The starting design was a 125-residue nanobody, modelled against a DUF2187 domain-containing protein from Lactobacillaceae.

Target: METNFQIGDRVACDKFASMSHDFVGSIERIYENSAVVEIIEHHKDDNVAVTDFHNRTVVSLKHMKKITA

Starting nanobody: EVQLVESGGGLVQPGGSLRLSCAASGFEFRYFSMAWFRQAPGKEREGVSGIKLLFGETYYADSVKGRFTISSDNAKNTVYLQMNSLRPEDTAVYYCARKVLGSGDILRPSNMAYWGKGTLVTVSS

Computed backbone of the complex, before any changes:
């Protein structure tokens, strides 16, 4: 599990709740066990959920992984 | 190091078929979008087909819909373009590309971060 996250990191996020597919986010804020991510890539079936979230959601750090370019 | 290596080009008669391969290395394949572009002599490079690997979503230029099929083998880090019912106007150098992460048209050249060297496809009698 990757535990060294920073604001601006691109992360693969596990699907949850209203998000029916995994997605890619950019970290905007980090808390002890979670982060606020801007959703930057998502499956088309999640278009409505992403719009309802205003392109932001909270993801547990256990359910994200840093993507390196 | 990111590398994209195309193969499978060649000479084929009109109505024939070819399968192009793009072997990718140096990055975590499944999180990215990949696309095929082509460039004929004297023309601008144009998007042909794309695939969002994380989602399996596929995209096609209107000129190739129904004739070309993009697919991937994630275990082999490889993207394929099956080209059927080939026409002389499909003659071009075909390029594999990896899209920048984020929004943007998968068939737009300016949205690609890395390019292969290309493979020549010639459709001619």
């Amino acid at each position: 599990m990757e535990t060294n996250f920073q604001i601006g990191d691109r992360v693969a996020c596990d699907k949850f709740a209203s998000m029916s597919h995994d997605f890619v986010g950019s970290i905007e804020r980090i808390y002890e066990n979670s982060a606020v991510v801007e959703i930057i890539e998502h499956h088309k079936d999640d278009n409505v959920a992403v719009t309802d979230f205003h392109n932001r959601t909270v993801v547990s750090l256990k359910h994200m992984k840093k993507i390196t370019a | 190091e990111v590398q994209l290596v195309e193969s499978g080009g060649g000479l084929v008669q009109p109505g024939g078929s070819l399968r192009l391969s793009c072997a990718a290395s140096g990055f975590e394949f499944r999180y990215f979008s990949m696309a095929w572009f082509r460039q004929a002599p004297g023309k601008e490079r144009e998007g042909v087909s794309g695939i969002k690997l994380l989602f399996g979503e596929t995209y096609y230029a209107d000129s190739v819909k129904g004739r070309f099929t993009i697919s991937s083998d994630n275990a082999k880090n490889t993207v394929y373009l099956q080209m059927n019912s080939l026409r002389p106007e499909d003659t071009a150098v075909y390029y594999c590309a990896r899209k920048v992460l984020g929004s943007g048209d998968i068939l737009r050249p300016s949205n690609m971060a890395y390019w292969g060297k290309g493979t020549l496809v010639t459709v001619s009698s």

All three binding loops reached the target (numbering is sequential along each chain, with no antibody scheme). In CDR1, Y31 lay against target A12 and I67, F32 also met I67, and E28 formed a salt bridge with target K65. In CDR2, L54 rested on target D22 and F23, while F55 and E57 covered the target loop from H42 to K44. In CDR3, R98 hydrogen-bonded to the backbone of target A69, and the backbone of G102 to target E41.

Nothing here was measured: every structure and binding effect is a computational prediction. Each design was built from the best so far, the current lead, and compared with it.

## Design 1: L54V and S103D

Computed against the starting design, L54V with S103D was negative for binding. L54 had leaned on target D22 and F23, and S103 had only grazed target I40. Valine has less reach, and aspartate brings charge near a hydrophobic side chain. Either might have hurt, but the variant could not be placed reliably on the target.

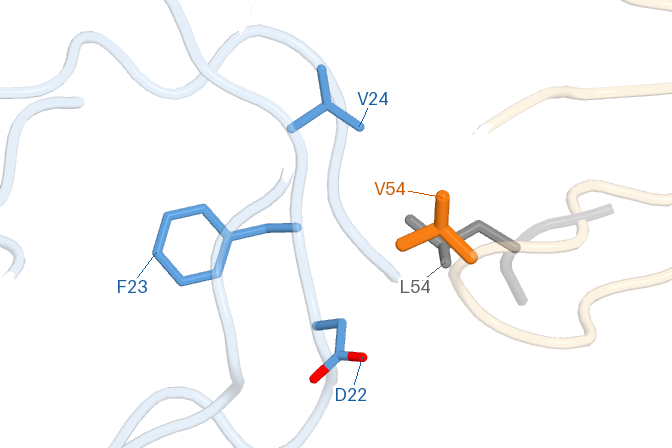
L54V near target D22, F23 and V24, with the old side chain gray, the new one orange and target residues blue. In every panel, a dashed line is a polar contact in that particular model; a bond that most other predictions lack is treated as absent in the text.

## Design 2: S103G

The S103G variant, modelled with the target, seemed about the same as a binder. Glycine brushed target I40 just as serine had, suggesting that the serine side chain contributed little. The starting design remained the current lead.

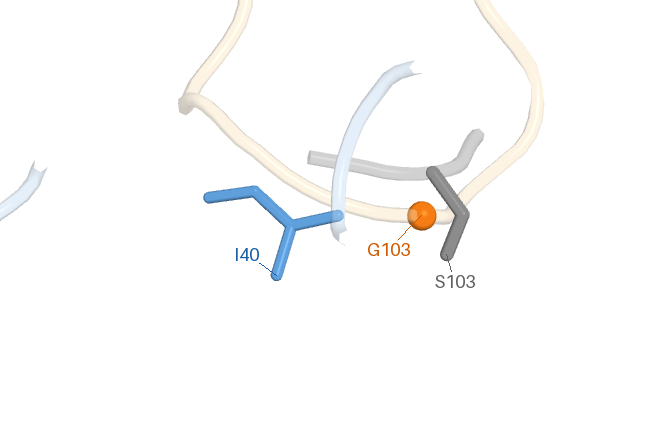
S103G beside target I40.

## Design 3: F55N

F55N left the predicted hold neither tighter nor looser, and was not kept. Phenylalanine had covered target H42 and H43, whereas the smaller asparagine met only H43, and binder E57 lost its bond to the target K44 backbone. New contacts may have compensated: binder Y31 reached target V24, K52 bonded to the target H42 backbone, and L101 met target E41.

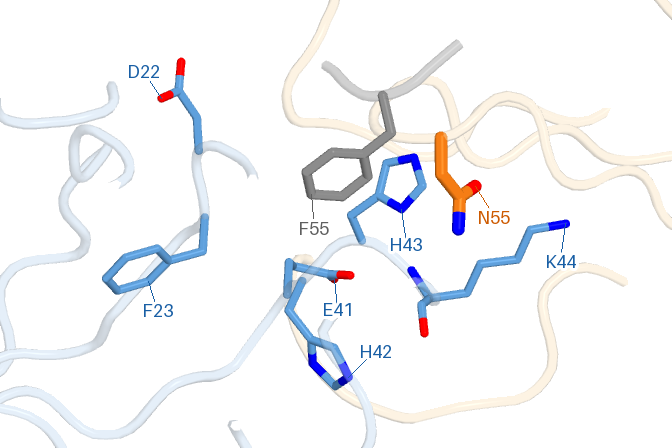
F55N with target D22, F23 and E41 through K44.

## Design 4: F27Y

Carrying F27Y, the nanobody was expected to attach about as firmly as before. F27 had just skimmed target A69, and tyrosine found no lasting partner. Binder L54 also slipped off target D22. Neither loss appeared to matter much, and the current lead stood.

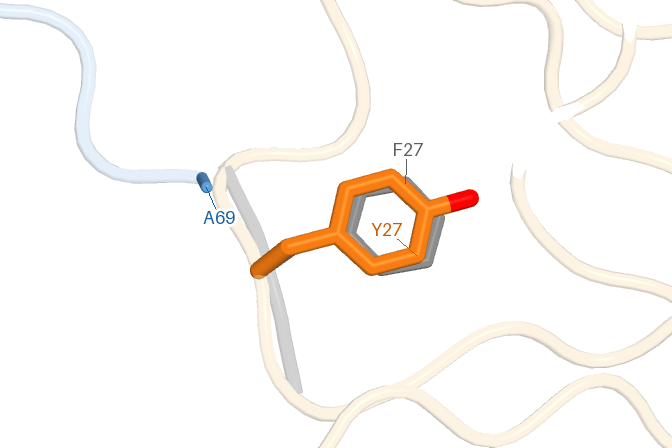
F27Y near target A69.

## Design 5: K99R

Between K99R and the current lead, the predicted advantage went to the variant. The CDR3 lysine had made only glancing contact with target E41, but arginine formed a salt bridge with it. Both residues are positive, so the gain probably came from geometry: arginine reaches farther, and its flat guanidinium group pairs well with a carboxylate. This design became the current lead.

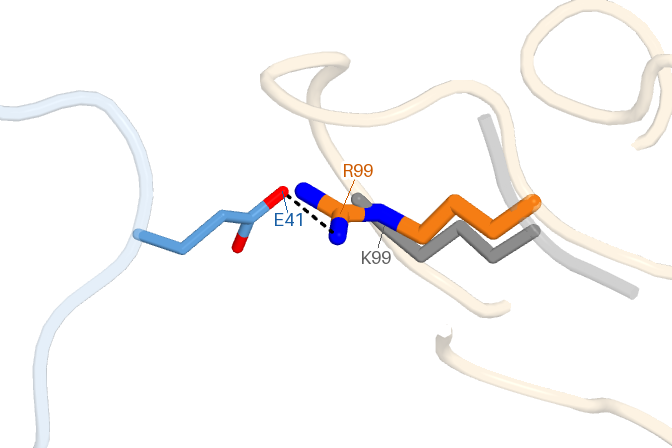
K99R beside target E41.

## Design 6: Y31D and G102T

Y31D with G102T was computed to be strongly negative for binding. In the current lead, Y31 lay against target A12, K65 and I67 and hydrogen-bonded to K65, while the G102 backbone bonded to target E41. Aspartate is a poor stand-in for a ring on a largely hydrophobic patch, and threonine restricts a backbone that glycine leaves flexible. No dependable arrangement emerged, and the two effects could not be separated.

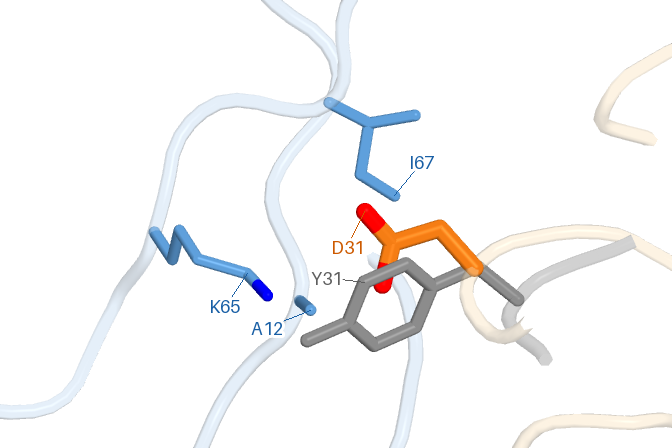
Y31D among target A12, K65 and I67.

## Design 7: G56S, G102R and G104D

Modelled in the complex, the variant with G56S, G102R and G104D appeared to be a stronger binder. In place of glycine's backbone bond to target E41, R102 lay along target I40 and N55 and hydrogen-bonded to N55 and the I39 backbone. Arginine suits such a spot, with a hydrocarbon stem for packing and a tip rich in hydrogen-bond donors. Positions 56 and 104 had no stable target contact before or after.

CDR1 shifted too. F27 settled on target A69, and E28 traded its salt bridge with target K65 for contact with I67 and a backbone bond to T68. Binder F55 lost contact with target E41. Although R102 offered the most visible explanation, no substitution was tested alone. All three entered the current lead.

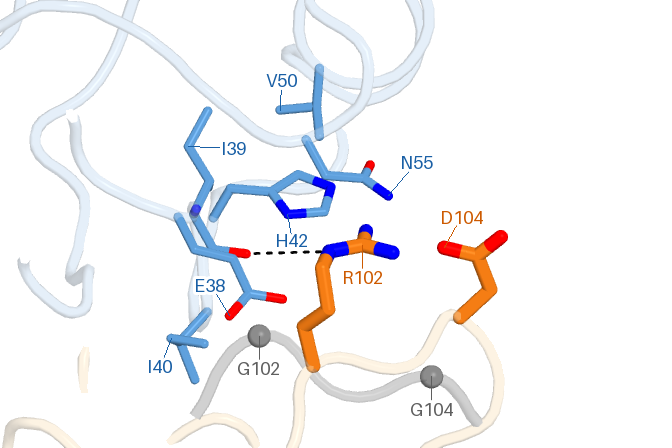
G102R and G104D, with the old binder laid onto the new pose, near target I39, I40, H42 and N55.

## Design 8: Y31M, V100W and R102N

Combining Y31M, V100W and R102N made the predicted hold much looser, leaving no trustworthy model of the complex. Methionine lacks the ring Y31 had laid on target A12, V24 and I67, and its hydroxyl for K65. Tryptophan added bulk where the V100 backbone had bonded to target R10. Asparagine is probably too short to reproduce R102's contacts with target I39, I40 and N55. Any of these could have contributed.

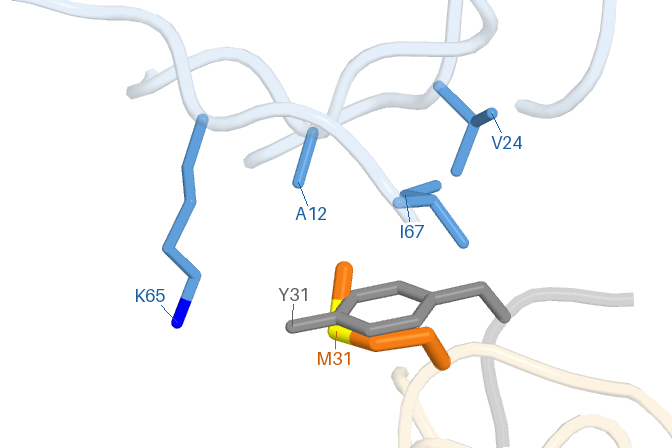
Y31M with target A12, V24, K65 and I67.

## Design 9: F32Y

With F32Y, the nanobody was predicted to attach less firmly. Phenylalanine had nestled against target I67 and A69. Tyrosine instead met target R10 and hydrogen-bonded to the A69 backbone. Nearby, binder F27 lost target A69 and E28 lost its grip on target T68, although E57 gained a bond to target H43. Accommodating the hydroxyl apparently cost more in CDR1 packing than the new hydrogen bonds repaid.

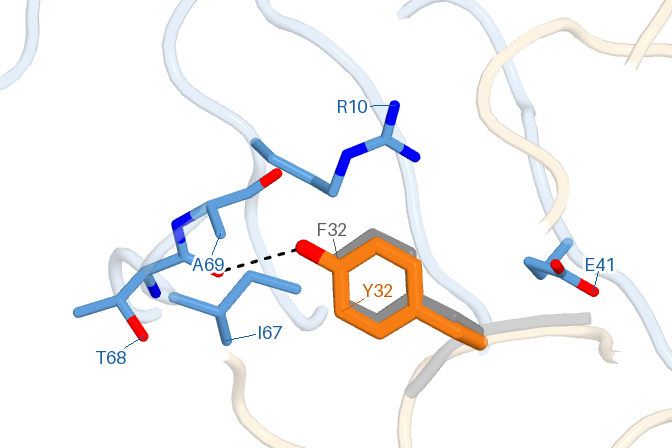
F32Y with target R10, E41, I67, T68 and A69.

## Design 10: Y31A

Y31A against the current lead gave the lead a large predicted advantage, and the variant had no convincing position on the target. A lone methyl group cannot cover target A12, V24 and I67 or hydrogen-bond to K65. As this was the only substitution, it pointed directly to Y31 as an anchor.

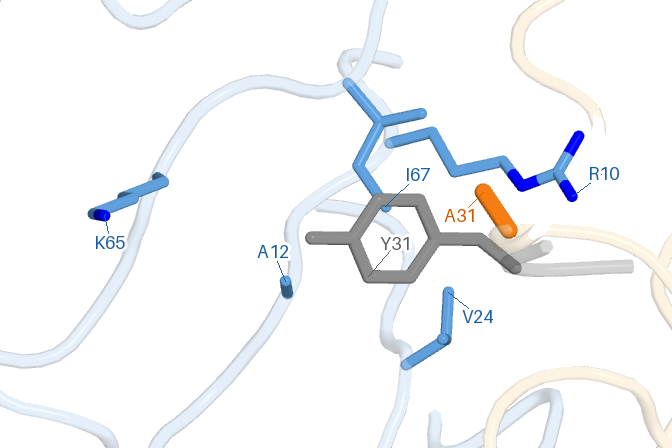
Y31A facing target R10, A12, V24, K65 and I67.

## Design 11: F55H, E57S and R99K

The computed effect of F55H, E57S and R99K was strongly negative for binding. F55 had rested on target D22, H42 and H43. E57 had met target K44 and bonded to its backbone, and R99 had engaged target E41 and the I40 backbone. Reverting to lysine undid an earlier gain and plausibly contributed, but without a reliable model, the roles of the more polar histidine and shorter serine stayed unclear.

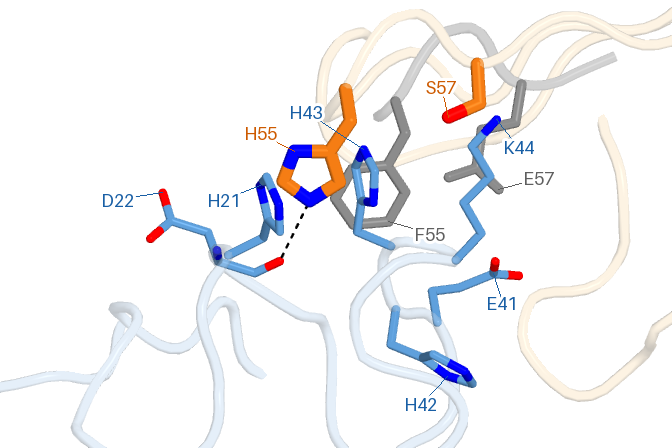
F55H and E57S near target H21, D22 and E41 through K44.

## Design 12: S33H and L54W

The variant carrying S33H and L54W seemed a far weaker binder when modelled, and its placement was uncertain. S33 had hydrogen-bonded to target E41 through both backbone and side chain, a close fit that histidine might disrupt. L54 had only lightly touched target V24, but tryptophan needs much more room. Crowding at either position was possible.

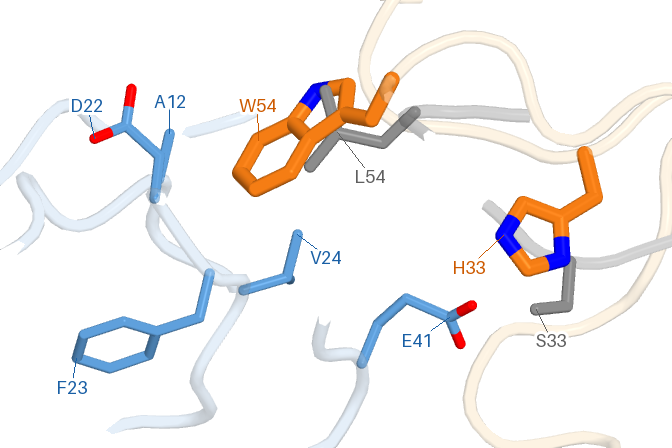
S33H and L54W with target A12, D22, F23, V24 and E41.

## Design 13: Y31D

Y31D on its own greatly loosened the predicted hold, and no credible complex resulted. Aspartate could in principle pair with target K65, tyrosine's hydrogen-bond partner. However, it is short and charged, and cannot replace the ring against target A12, V24 and I67. A favorable charge was evidently not enough here.

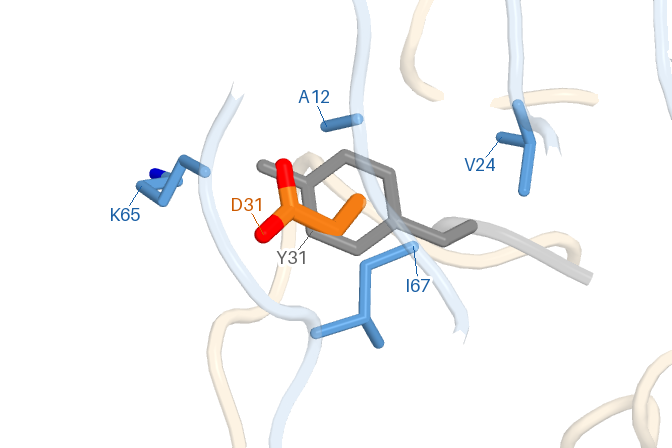
Y31D beside target A12, V24, K65 and I67.

## Design 14: L101Y and N111S

Carrying L101Y and N111S, the nanobody was expected to attach more firmly. The contacts did not really explain why. L101 had grazed target I40, tyrosine made no persistent contact, and position 111 had none either way. The visible gain was binder F55 returning to target E41. An indirect effect on loop shape was conceivable, and both substitutions joined the current lead.

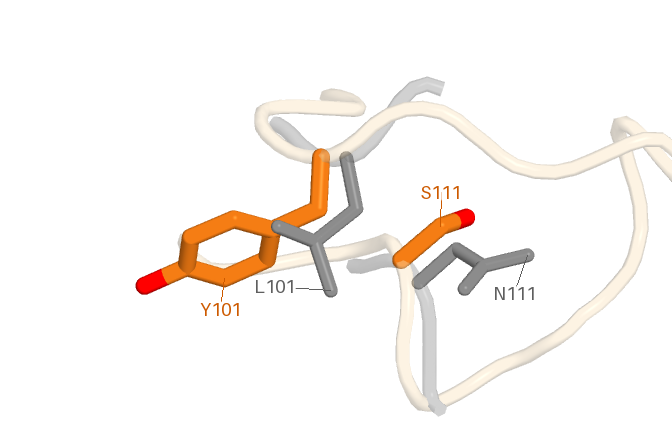
L101Y and N111S, with no target residue close enough to be drawn.

## Design 15: L54V and R102K

Set against the current lead, L54V with R102K was at a large predicted disadvantage. Lysine kept arginine's packing against target I40 and N55 and its hydrogen bond to target H42, but lost the bonds to N55 and the I39 backbone. Its single amino group probably could not span the same partners. Meanwhile, valine gave up L54's faint contacts with target D22 and V24, and neighboring F55 came away from target D22 and E41. Either substitution, or both, could have been responsible.

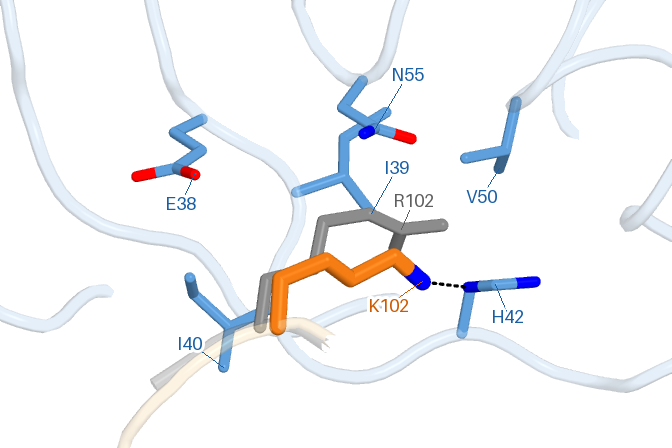
R102K with target E38, I39, I40, H42, V50 and N55.

## Design 16: Y31N, L54V and R99L

Y31N, L54V and R99L together were computed to be very unfavorable for binding, with no well-defined complex. Asparagine can hydrogen-bond but lacks tyrosine's broad surface for target A12, V24 and I67. Leucine's side chain cannot replace R99's salt bridge to target E41 or bond to the I40 backbone. L54's contacts had been marginal, so the other two substitutions were the likelier causes.

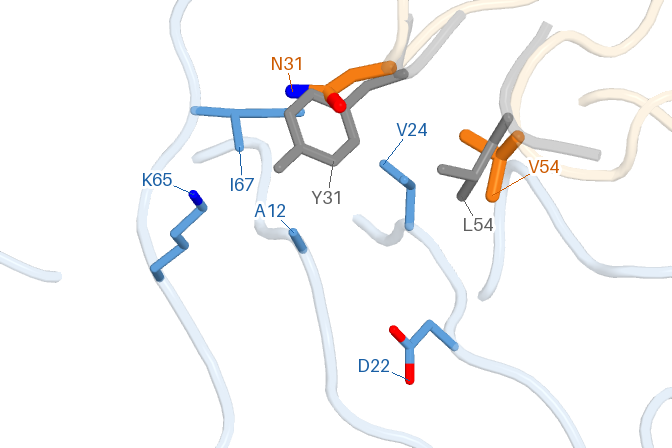
Y31N and L54V, with the variant laid onto the earlier design's pose, near target A12, D22, V24, K65 and I67.

## Design 17: Y31I and R99L

Modelled with the target, the Y31I and R99L variant looked a much weaker binder and could not be positioned with confidence. Isoleucine kept position 31 hydrophobic, but offered neither a flat ring nor a hydrogen bond to target K65. Because leucine also removed the salt bridge to target E41, this design could not show whether isoleucine alone would be tolerated.

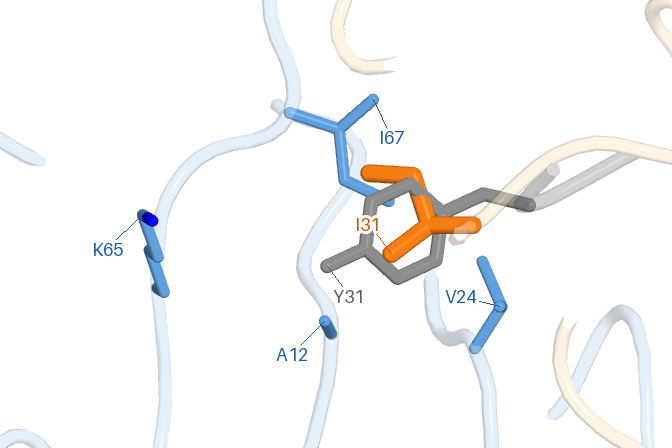
Y31I among target A12, V24, K65 and I67.

## The final design

The best design overall was design 14, carrying G56S, K99R, L101Y, G102R, G104D and N111S. Its predicted binding was far better than the starting design's, although confidence in the modelled interface was only moderate.

Final nanobody: EVQLVESGGGLVQPGGSLRLSCAASGFEFRYFSMAWFRQAPGKEREGVSGIKLLFSETYYADSVKGRFTISSDNAKNTVYLQMNSLRPEDTAVYYCARRVYRSDDILRPSSMAYWGKGTLVTVSS

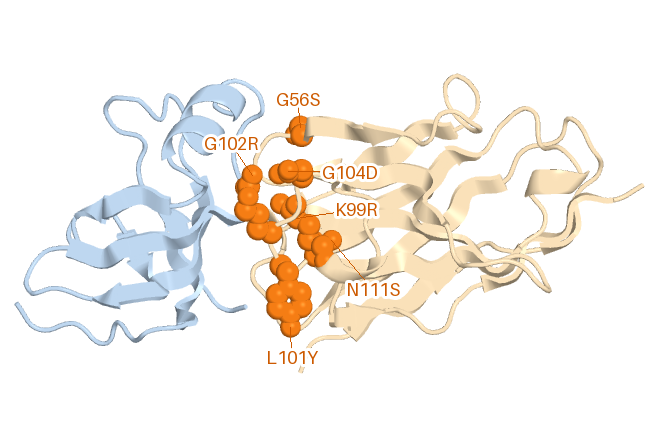
The final complex, with the target pale blue, the binder pale orange and side chains that differ from the start as orange spheres.

## What this target wants

The predictions favored an aromatic CDR1 against the target's hydrophobic patch. Tyrosine at binder position 31 covered target A12, V24 and I67 while bonding to K65, and every design that replaced it fared far worse. Position 32 preferred phenylalanine to tyrosine, against target I67 and A69.

Around target I39 to H42, they favored hydrogen-bond donors with the right reach. Arginine at binder position 99 outperformed lysine at target E41, which also accepted bonds from the small binder S33. Arginine at 102 linked target I39, I40, H42 and N55, though its benefit was never isolated. In CDR2, F55 and E57 covered target H42 to K44, but asparagine was tolerated at 55 in the starting design.

The predictions argued most clearly against small or acidic residues at binder position 31. With less certainty, because the substitutions came in groups, they also discouraged replacing either CDR3 arginine at 99 or 102, adding bulk at 33 and 54 together, and shortening L54 to valine.